Interviewer: What is the target?

Designer: A bacterial protein containing a flagellar basal-body/hook C-terminal domain.

Interviewer: Here is its sequence: MPLSVNTSVSALQALGTKQSVTANNIANSGSKEFKKSTTVLEEGSTGAVRAKTQPVNTPGTMINQPDGSLEELSNVDLGQELAGMIPTQRSYEANLKALQTNGEMEDSVIDLIG

And this is the starting design, a 93-residue minibinder: DSLAEKFLEEQYEIYLKAFDKAMKKGNLEGIFALIDEMGESPEQAEIFLKVKKRLFEYVRENEESEEVMKELTKRVVVAQNKPEITKEALENQ

Predicted starting complex, target first:
């Protein structure tokens, strides 16, 4: 039987992966030819969560350099990255609160026994 | 509580690594985006307060131009005045 703590830990681990990928996309948004990755979260029948990360190989915008050569920018859209980051962080906070609450329940059970 | 603190520290490390990478690459728009987002929730406000000292150290150590330092400082001040960050500061008094 899955425990509430185990479900919250798996979710935090998966959400942490998604946050790391998103933050890396944002950090590399100015890097030549950088290709972003996307992360999809999947919930199993037990409530466990895992992250599936895949590169996105669409071309970035081409711009002209002063020397006449062409440069390919990253394919990162900062607006899209930030929009996806908000619900991910809110889910992280919810799972963190659930983890904290389970610790408080364990303490309450100990008090009842004493 | 110690497990929850580990996850908070991991989130802090994710943001710190992203800031460090963006600074190394000179990606000011990425830095600004990360700063602008961090004041939106109570947990991010707490992480932002922990990152603030590091950001000022980084601004000083990685000074490329006076304009960059000025803009980073301005955005940190705006983020610090967001309601969630202000609430955390009052609770620490």
């Amino acid at each position: 039987m899955p425990l509430s703590v185990n479900t919250s830990v798996s979710a935090l681990q998966a959400l942490g992966t998604k946050q790391s990928v998103t933050a890396n996309n944002i950090a590399n948004s100015g890097s030549k030819e950088f290709k972003k990755s996307t992360t999809v979260l999947e919930e199993g029948s037990t409530g466990a969560v895992r992250a599936k990360t895949q590169p996105v190989n669409t071309p970035g915008t081409m711009i002209n350099q002063p020397d006449g050569s062409l440069e390919e920018l990253s394919n990162v859209d900062l607006g899209q990255e930030l929009a996806g980051m908000i619900p991910t962080q809110r889910s992280y906070e919810a799972n963190l609160k659930a983890l904290q609450t389970n610790g408080e329940m364990e303490d309450s059970v100990i008090d009842l026994i004493g | 509580d110690s497990l929850a603190e580990k996850f908070l520290e991991e989130q802090y490390e994710i943001y710190l690594k992203a800031f460090d990478k963006a600074m190394k690459k000179g990606n000011l728009e990425g830095i600004f985006a990360l700063i602008d987002e961090m004041g939106e929730s109570p947990e991010q406000a707490e992480i932002f307060l922990k990152v603030k000292k590091r950001l000022f150290e980084y601004v000083r150590e990685n000074e490329e131009s006076e304009e960059v330092m000025k803009e980073l400082t301005k955005r940190v001040v705006v983020a610090q005045n967001k309601p969630e960050i202000t609430k955390e500061a009052l609770e620490n008094q």

Where is the site?

Designer: On a mostly helical face of the target, covering V9 to N28, a short loop from S29 to S31, and L78 to Q100. The structures are models, and every effect on binding is a prediction drawn from them.

Interviewer: Is the F7Y variant predicted to be the better binder?

Designer: No, predicted worse. F7, in the binder's first helix, nestles among target V9, L12, Q13 and L99. Tyrosine keeps the backbone hydrogen bond to target Y92 and leans against that residue, but loses V9 and L99. Its hydroxyl probably suits this greasy patch poorly.

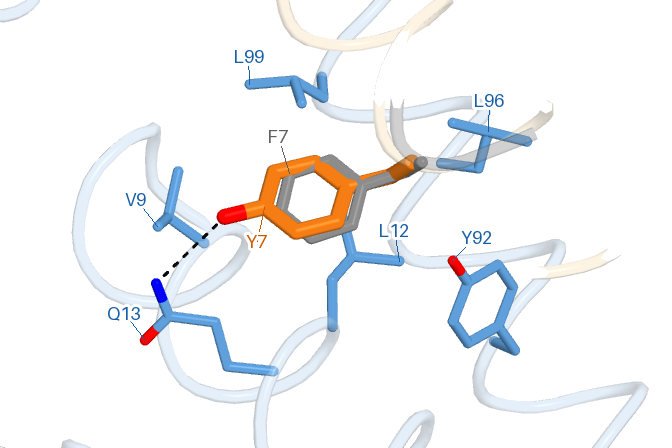
F7Y near target V9, L12, Q13, Y92 and L99, with the old side chain gray, the new one orange and target residues blue. Throughout, dashed lines are the polar contacts of just the one model drawn; the discussion ignores those that don't recur across predictions.

Interviewer: Your verdict on K21A+E43D: help, hindrance or neither?

Designer: A major hindrance, as modelled. Binder K21, in helix 1, hydrogen-bonds to target N24 and touches A27, while E43, in a loop, lies against the like-charged target E93. Alanine cannot make that side-chain bond, and aspartate keeps the negative charge. The variant has no reliable placement, and I cannot separate the two effects.

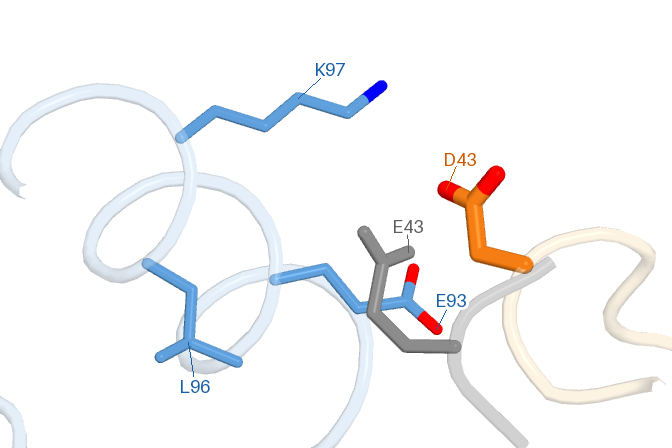
E43D beside target E93, L96 and K97.

Interviewer: Is predicted binding preserved, improved or reduced following N27F?

Designer: Sharply reduced. This binder loop asparagine hydrogen-bonds to target S29 and the backbone of I26 and A27. Phenylalanine is bulkier and has no polar group to replace the amide, which may be why no convincing complex emerges.

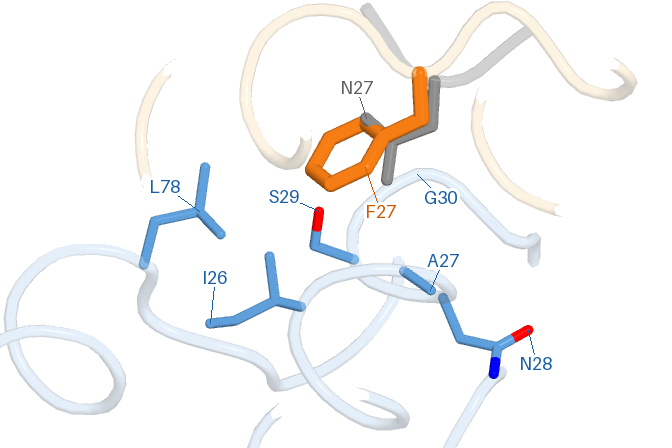
N27F laid onto the earlier design's pose, near target I26, A27 and S29.

Interviewer: If the binder carried L34M, would binding be expected to get stronger?

Designer: No, it should weaken. L34, in helix 2, rests on target I26. Methionine does too, and binder Q11 even gains a hydrogen bond to target Q89, so the contacts don't explain the loss.

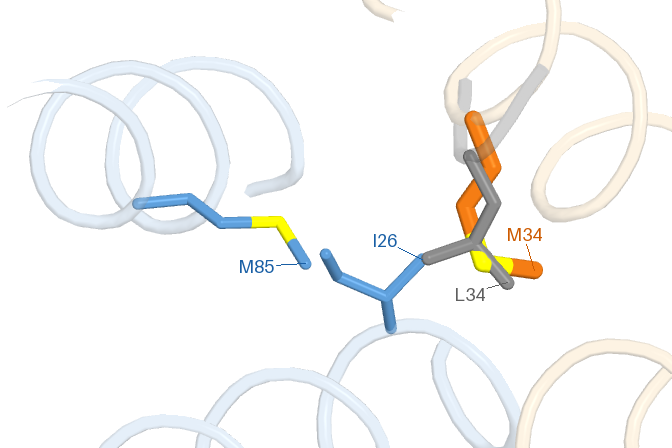
L34M beside target I26 and M85.

Interviewer: What's the computed verdict on A4G?

Designer: No real change. A4, early in helix 1, touches target Q100, whereas glycine only grazes L96 and L99. Elsewhere, binder K25 gains a hydrogen bond to target S31 and binder S41 meets E93, while binder E37 leaves L82 and E43 is no longer close to the charge of E93. The methyl group seems dispensable, but the starting sequence remains the working design.

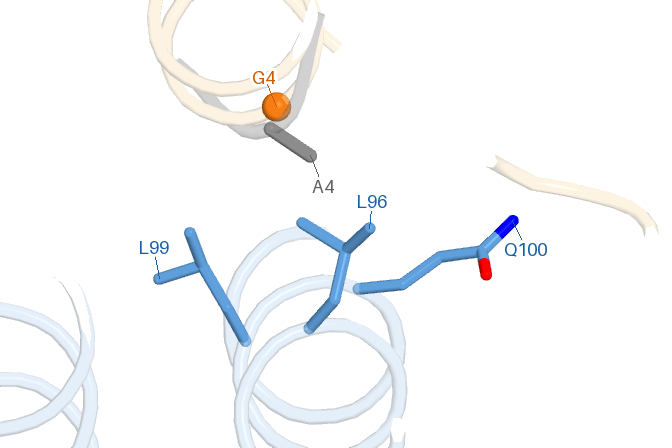
A4G near target L96, L99 and Q100.

Interviewer: Is L34V predicted to bind better?

Designer: No, worse. The shorter valine loses steady contact with target I26, and binder E37 comes away from target L82. Taken with the methionine result, this suggests that leucine's reach and shape both matter.

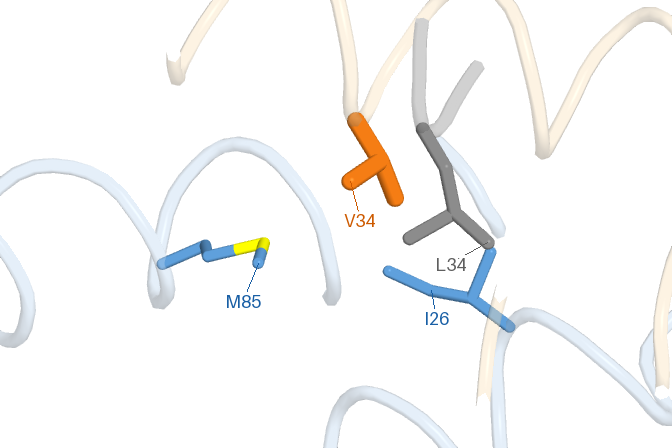
L34V beside target I26 and M85.

Interviewer: Does S41H+Q44T help or hinder?

Designer: Neither, in the prediction. Binder S41, ending helix 2, brushes target E93, and histidine brushes R90 instead. In the following loop, threonine touches target Q89 without Q44's hydrogen bond, while binder Q11 gains one to Q89. That may compensate, but the pair is not kept.

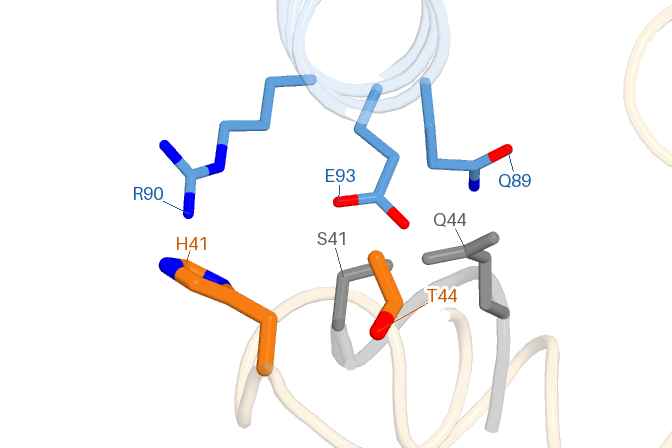
S41H+Q44T near target Q89, R90 and E93.

Interviewer: What happens to predicted binding following L8M+A18S?

Designer: It falls steeply, leaving no dependable binding mode. Both positions make nonpolar contacts from helix 1, L8 with target L96 and A18 with target A23. Methionine is more flexible, and serine brings a hydroxyl to a methyl-sized contact. Either could be responsible.

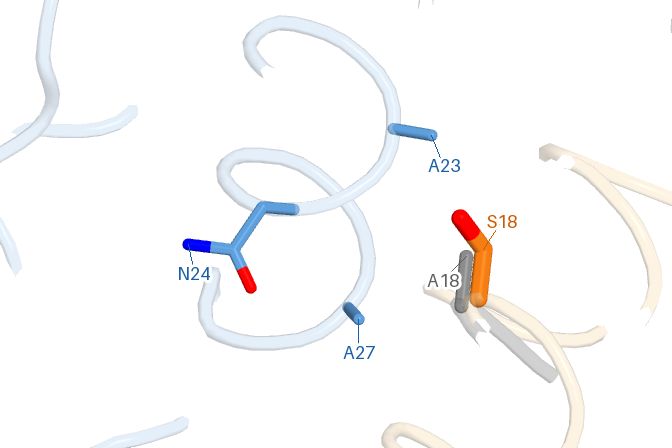
A18S near target A23, N24 and A27.

Interviewer: Would A33H be expected to strengthen binding?

Designer: No, to weaken it greatly. A33, in helix 2, sits just within reach of target I26 and L82. With histidine, the binder finds no trustworthy position. I infer that a large polar ring fits badly in that hydrophobic gap.

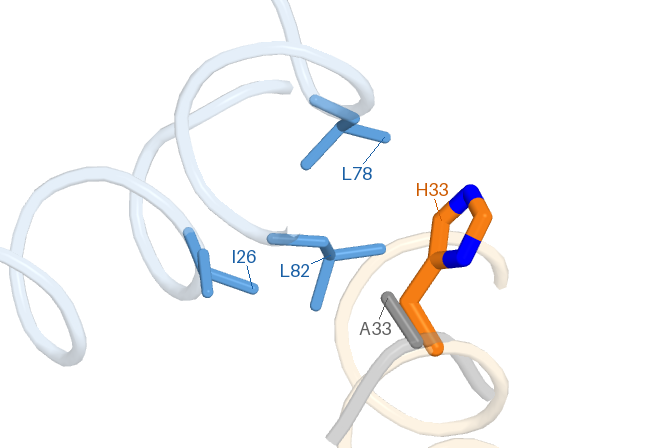
A33H among target I26, L78 and L82.

Interviewer: And the verdict on Y15Q+K21E?

Designer: Strongly unfavorable, with no well-defined complex predicted. Y15, in helix 1, lies against target M85 and hydrogen-bonds to Q89. Glutamine gives up the ring, while glutamate at binder position 21 reverses the charge and removes the amine that bonds to target N24. Either loss could matter.

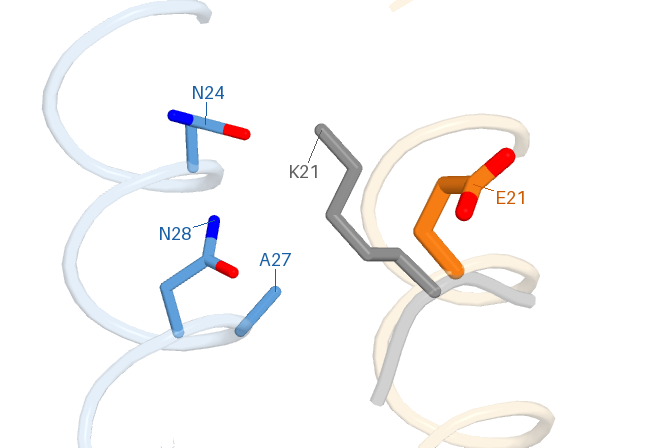
K21E laid onto the earlier design's pose, near target N24, A27 and N28.

Interviewer: Is Q11M predicted to be the better binder?

Designer: Yes, predicted better. Q11, in helix 1, sits against target Y92. Methionine keeps that contact and also reaches target Q19. A flexible nonpolar chain plausibly suits the aromatic ring better than an amide does. This becomes the working design.

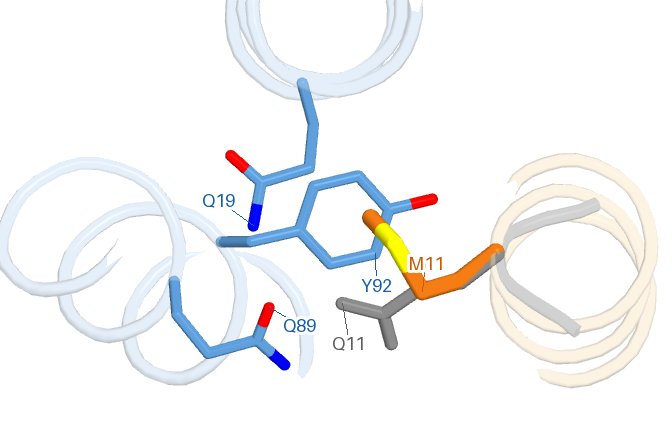
Q11M among target Q19, Q89 and Y92.

Interviewer: Is L90N a help or a hindrance?

Designer: Neither, really, as computed. Position 90, in the binder's fifth helix, has no lasting target contact with either side chain. Binder E43 newly touches target K97, without evident benefit, and the substitution is left behind.

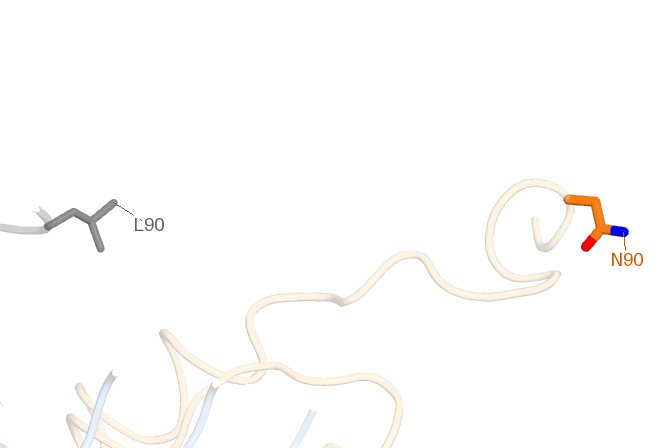
L90N, with the old binder laid onto the new pose and no target residue close enough to draw.

Interviewer: Does Y15F+A18S preserve, improve or reduce predicted binding?

Designer: It reduces it greatly, and the placement becomes unreliable. In the working design, Y15 hydrogen-bonds to target Q19 and Q89 and touches M85. Phenylalanine keeps the ring but lacks the hydroxyl for those bonds. Serine again replaces the alanine facing target A23. A18S is thus shared by two large losses, but never appears alone, so it remains only a suspect.

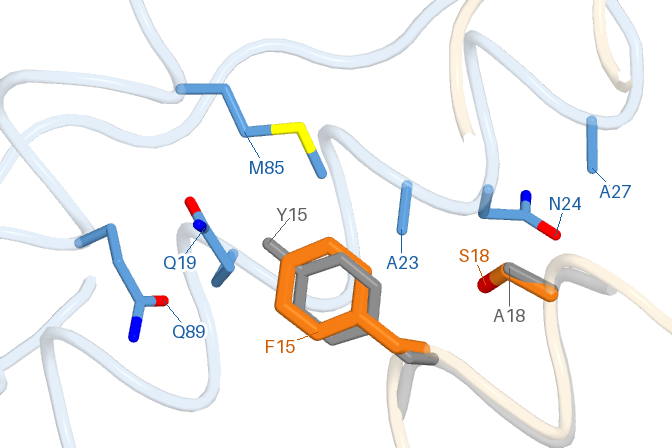
Y15F+A18S near target Q19, A23, M85 and Q89.

Interviewer: With E37F, would modelled binding get stronger?

Designer: Yes, it would. E37, in helix 2, holds a charged side chain against target L82 and M85, both hydrophobic. Phenylalanine covers M85, I86 and Q89, probably a better chemical match. Binder Y15 also settles against target Q19 and Q89, and binder K25 hydrogen-bonds to N28, though M11 loses its contact with Q19. The working design now carries Q11M+E37F.

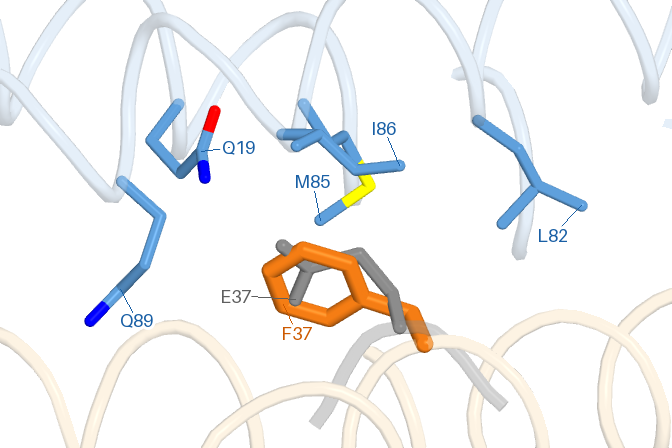
E37F beside target L82, M85, I86 and Q89.

Interviewer: What's the verdict on P42L+L49P?

Designer: Favorable, with stronger binding predicted. P42, in the loop after helix 2, has no steady partner, whereas leucine reaches target Q89. The backbone of binder S41 also gains a hydrogen bond to target R90. Position 49, in helix 3, makes no stable target contact either way, though proline could reshape the helix. The new contacts lie around position 42, but neither substitution can be credited alone. Both join the working design.

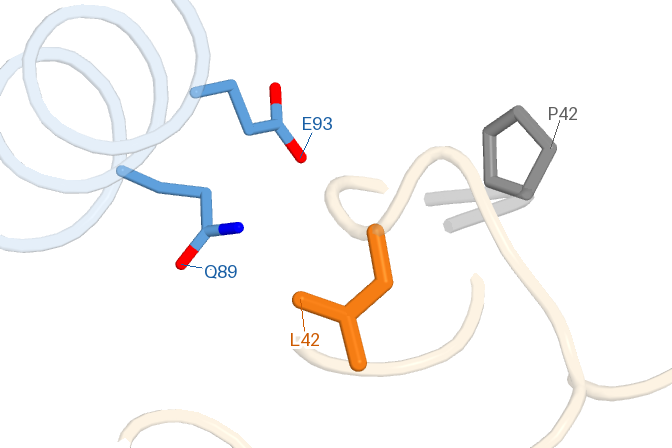
P42L near target Q89 and E93, with the old binder laid onto the new pose.

Interviewer: Is K25N predicted to bind better?

Designer: No, comparably. K25, at the end of helix 1, rests against target N28. Asparagine hydrogen-bonds to N28 and the backbone of target A27, yet brings no gain, perhaps because bonds at the rim merely replace bonds to water. Lysine stays.

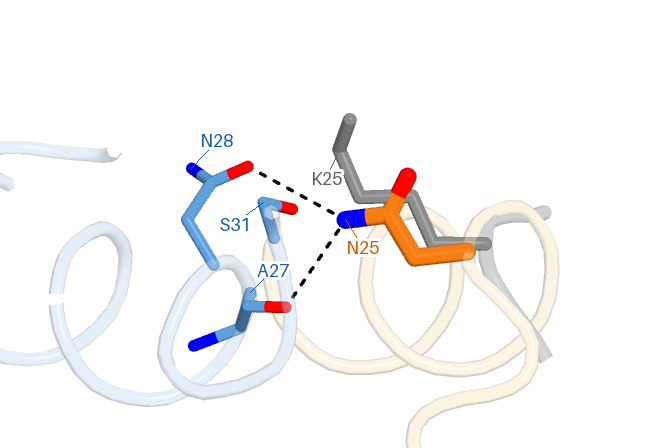
K25N near target A27, N28 and S31.

Interviewer: Which design comes out best overall?

Designer: The one carrying Q11M+E37F+P42L+L49P. It is predicted to bind far better than the start, with a confidently modelled interface. Its sequence is: DSLAEKFLEEMYEIYLKAFDKAMKKGNLEGIFALIDFMGESLEQAEIFPKVKKRLFEYVRENEESEEVMKELTKRVVVAQNKPEITKEALENQ

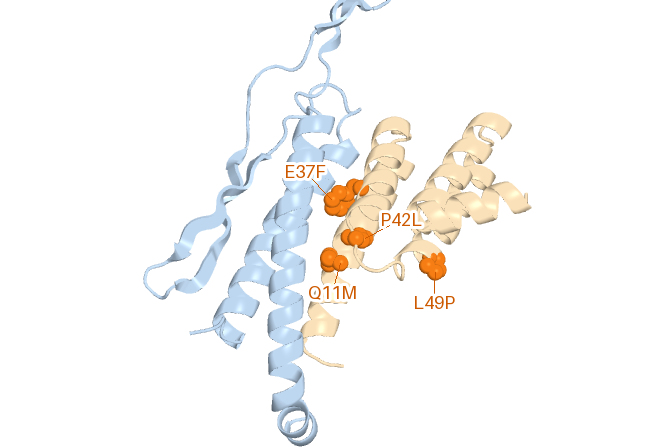
The final complex, with the target pale blue, the binder pale orange and side chains that differ from the start as orange spheres.

Interviewer: So what does this target want from a binder?

Designer: The predictions favor nonpolar side chains of the right shape along the binder's first two helices: F7 against target V9, L12 and L99, M11 against Y92, L34 against I26, and F37 across M85 and I86. The best design also has L8 on target L96, a small A18 facing A23, and L42 at Q89, though these are never varied alone.

Its polar anchors are binder N27 at the target's I26 to S29 turn, Y15 between target Q19 and Q89, and K21 at target N24, with the last two supported only by paired substitutions.

The predictions argue against a hydroxyl on the ring at binder position 7, a bulky aromatic at 27, histidine at 33, and methionine or valine at 34. Serine at 18 deserves caution. Binder positions 4, 25 and 90 appear to tolerate the substitutions tried, but gain nothing from them.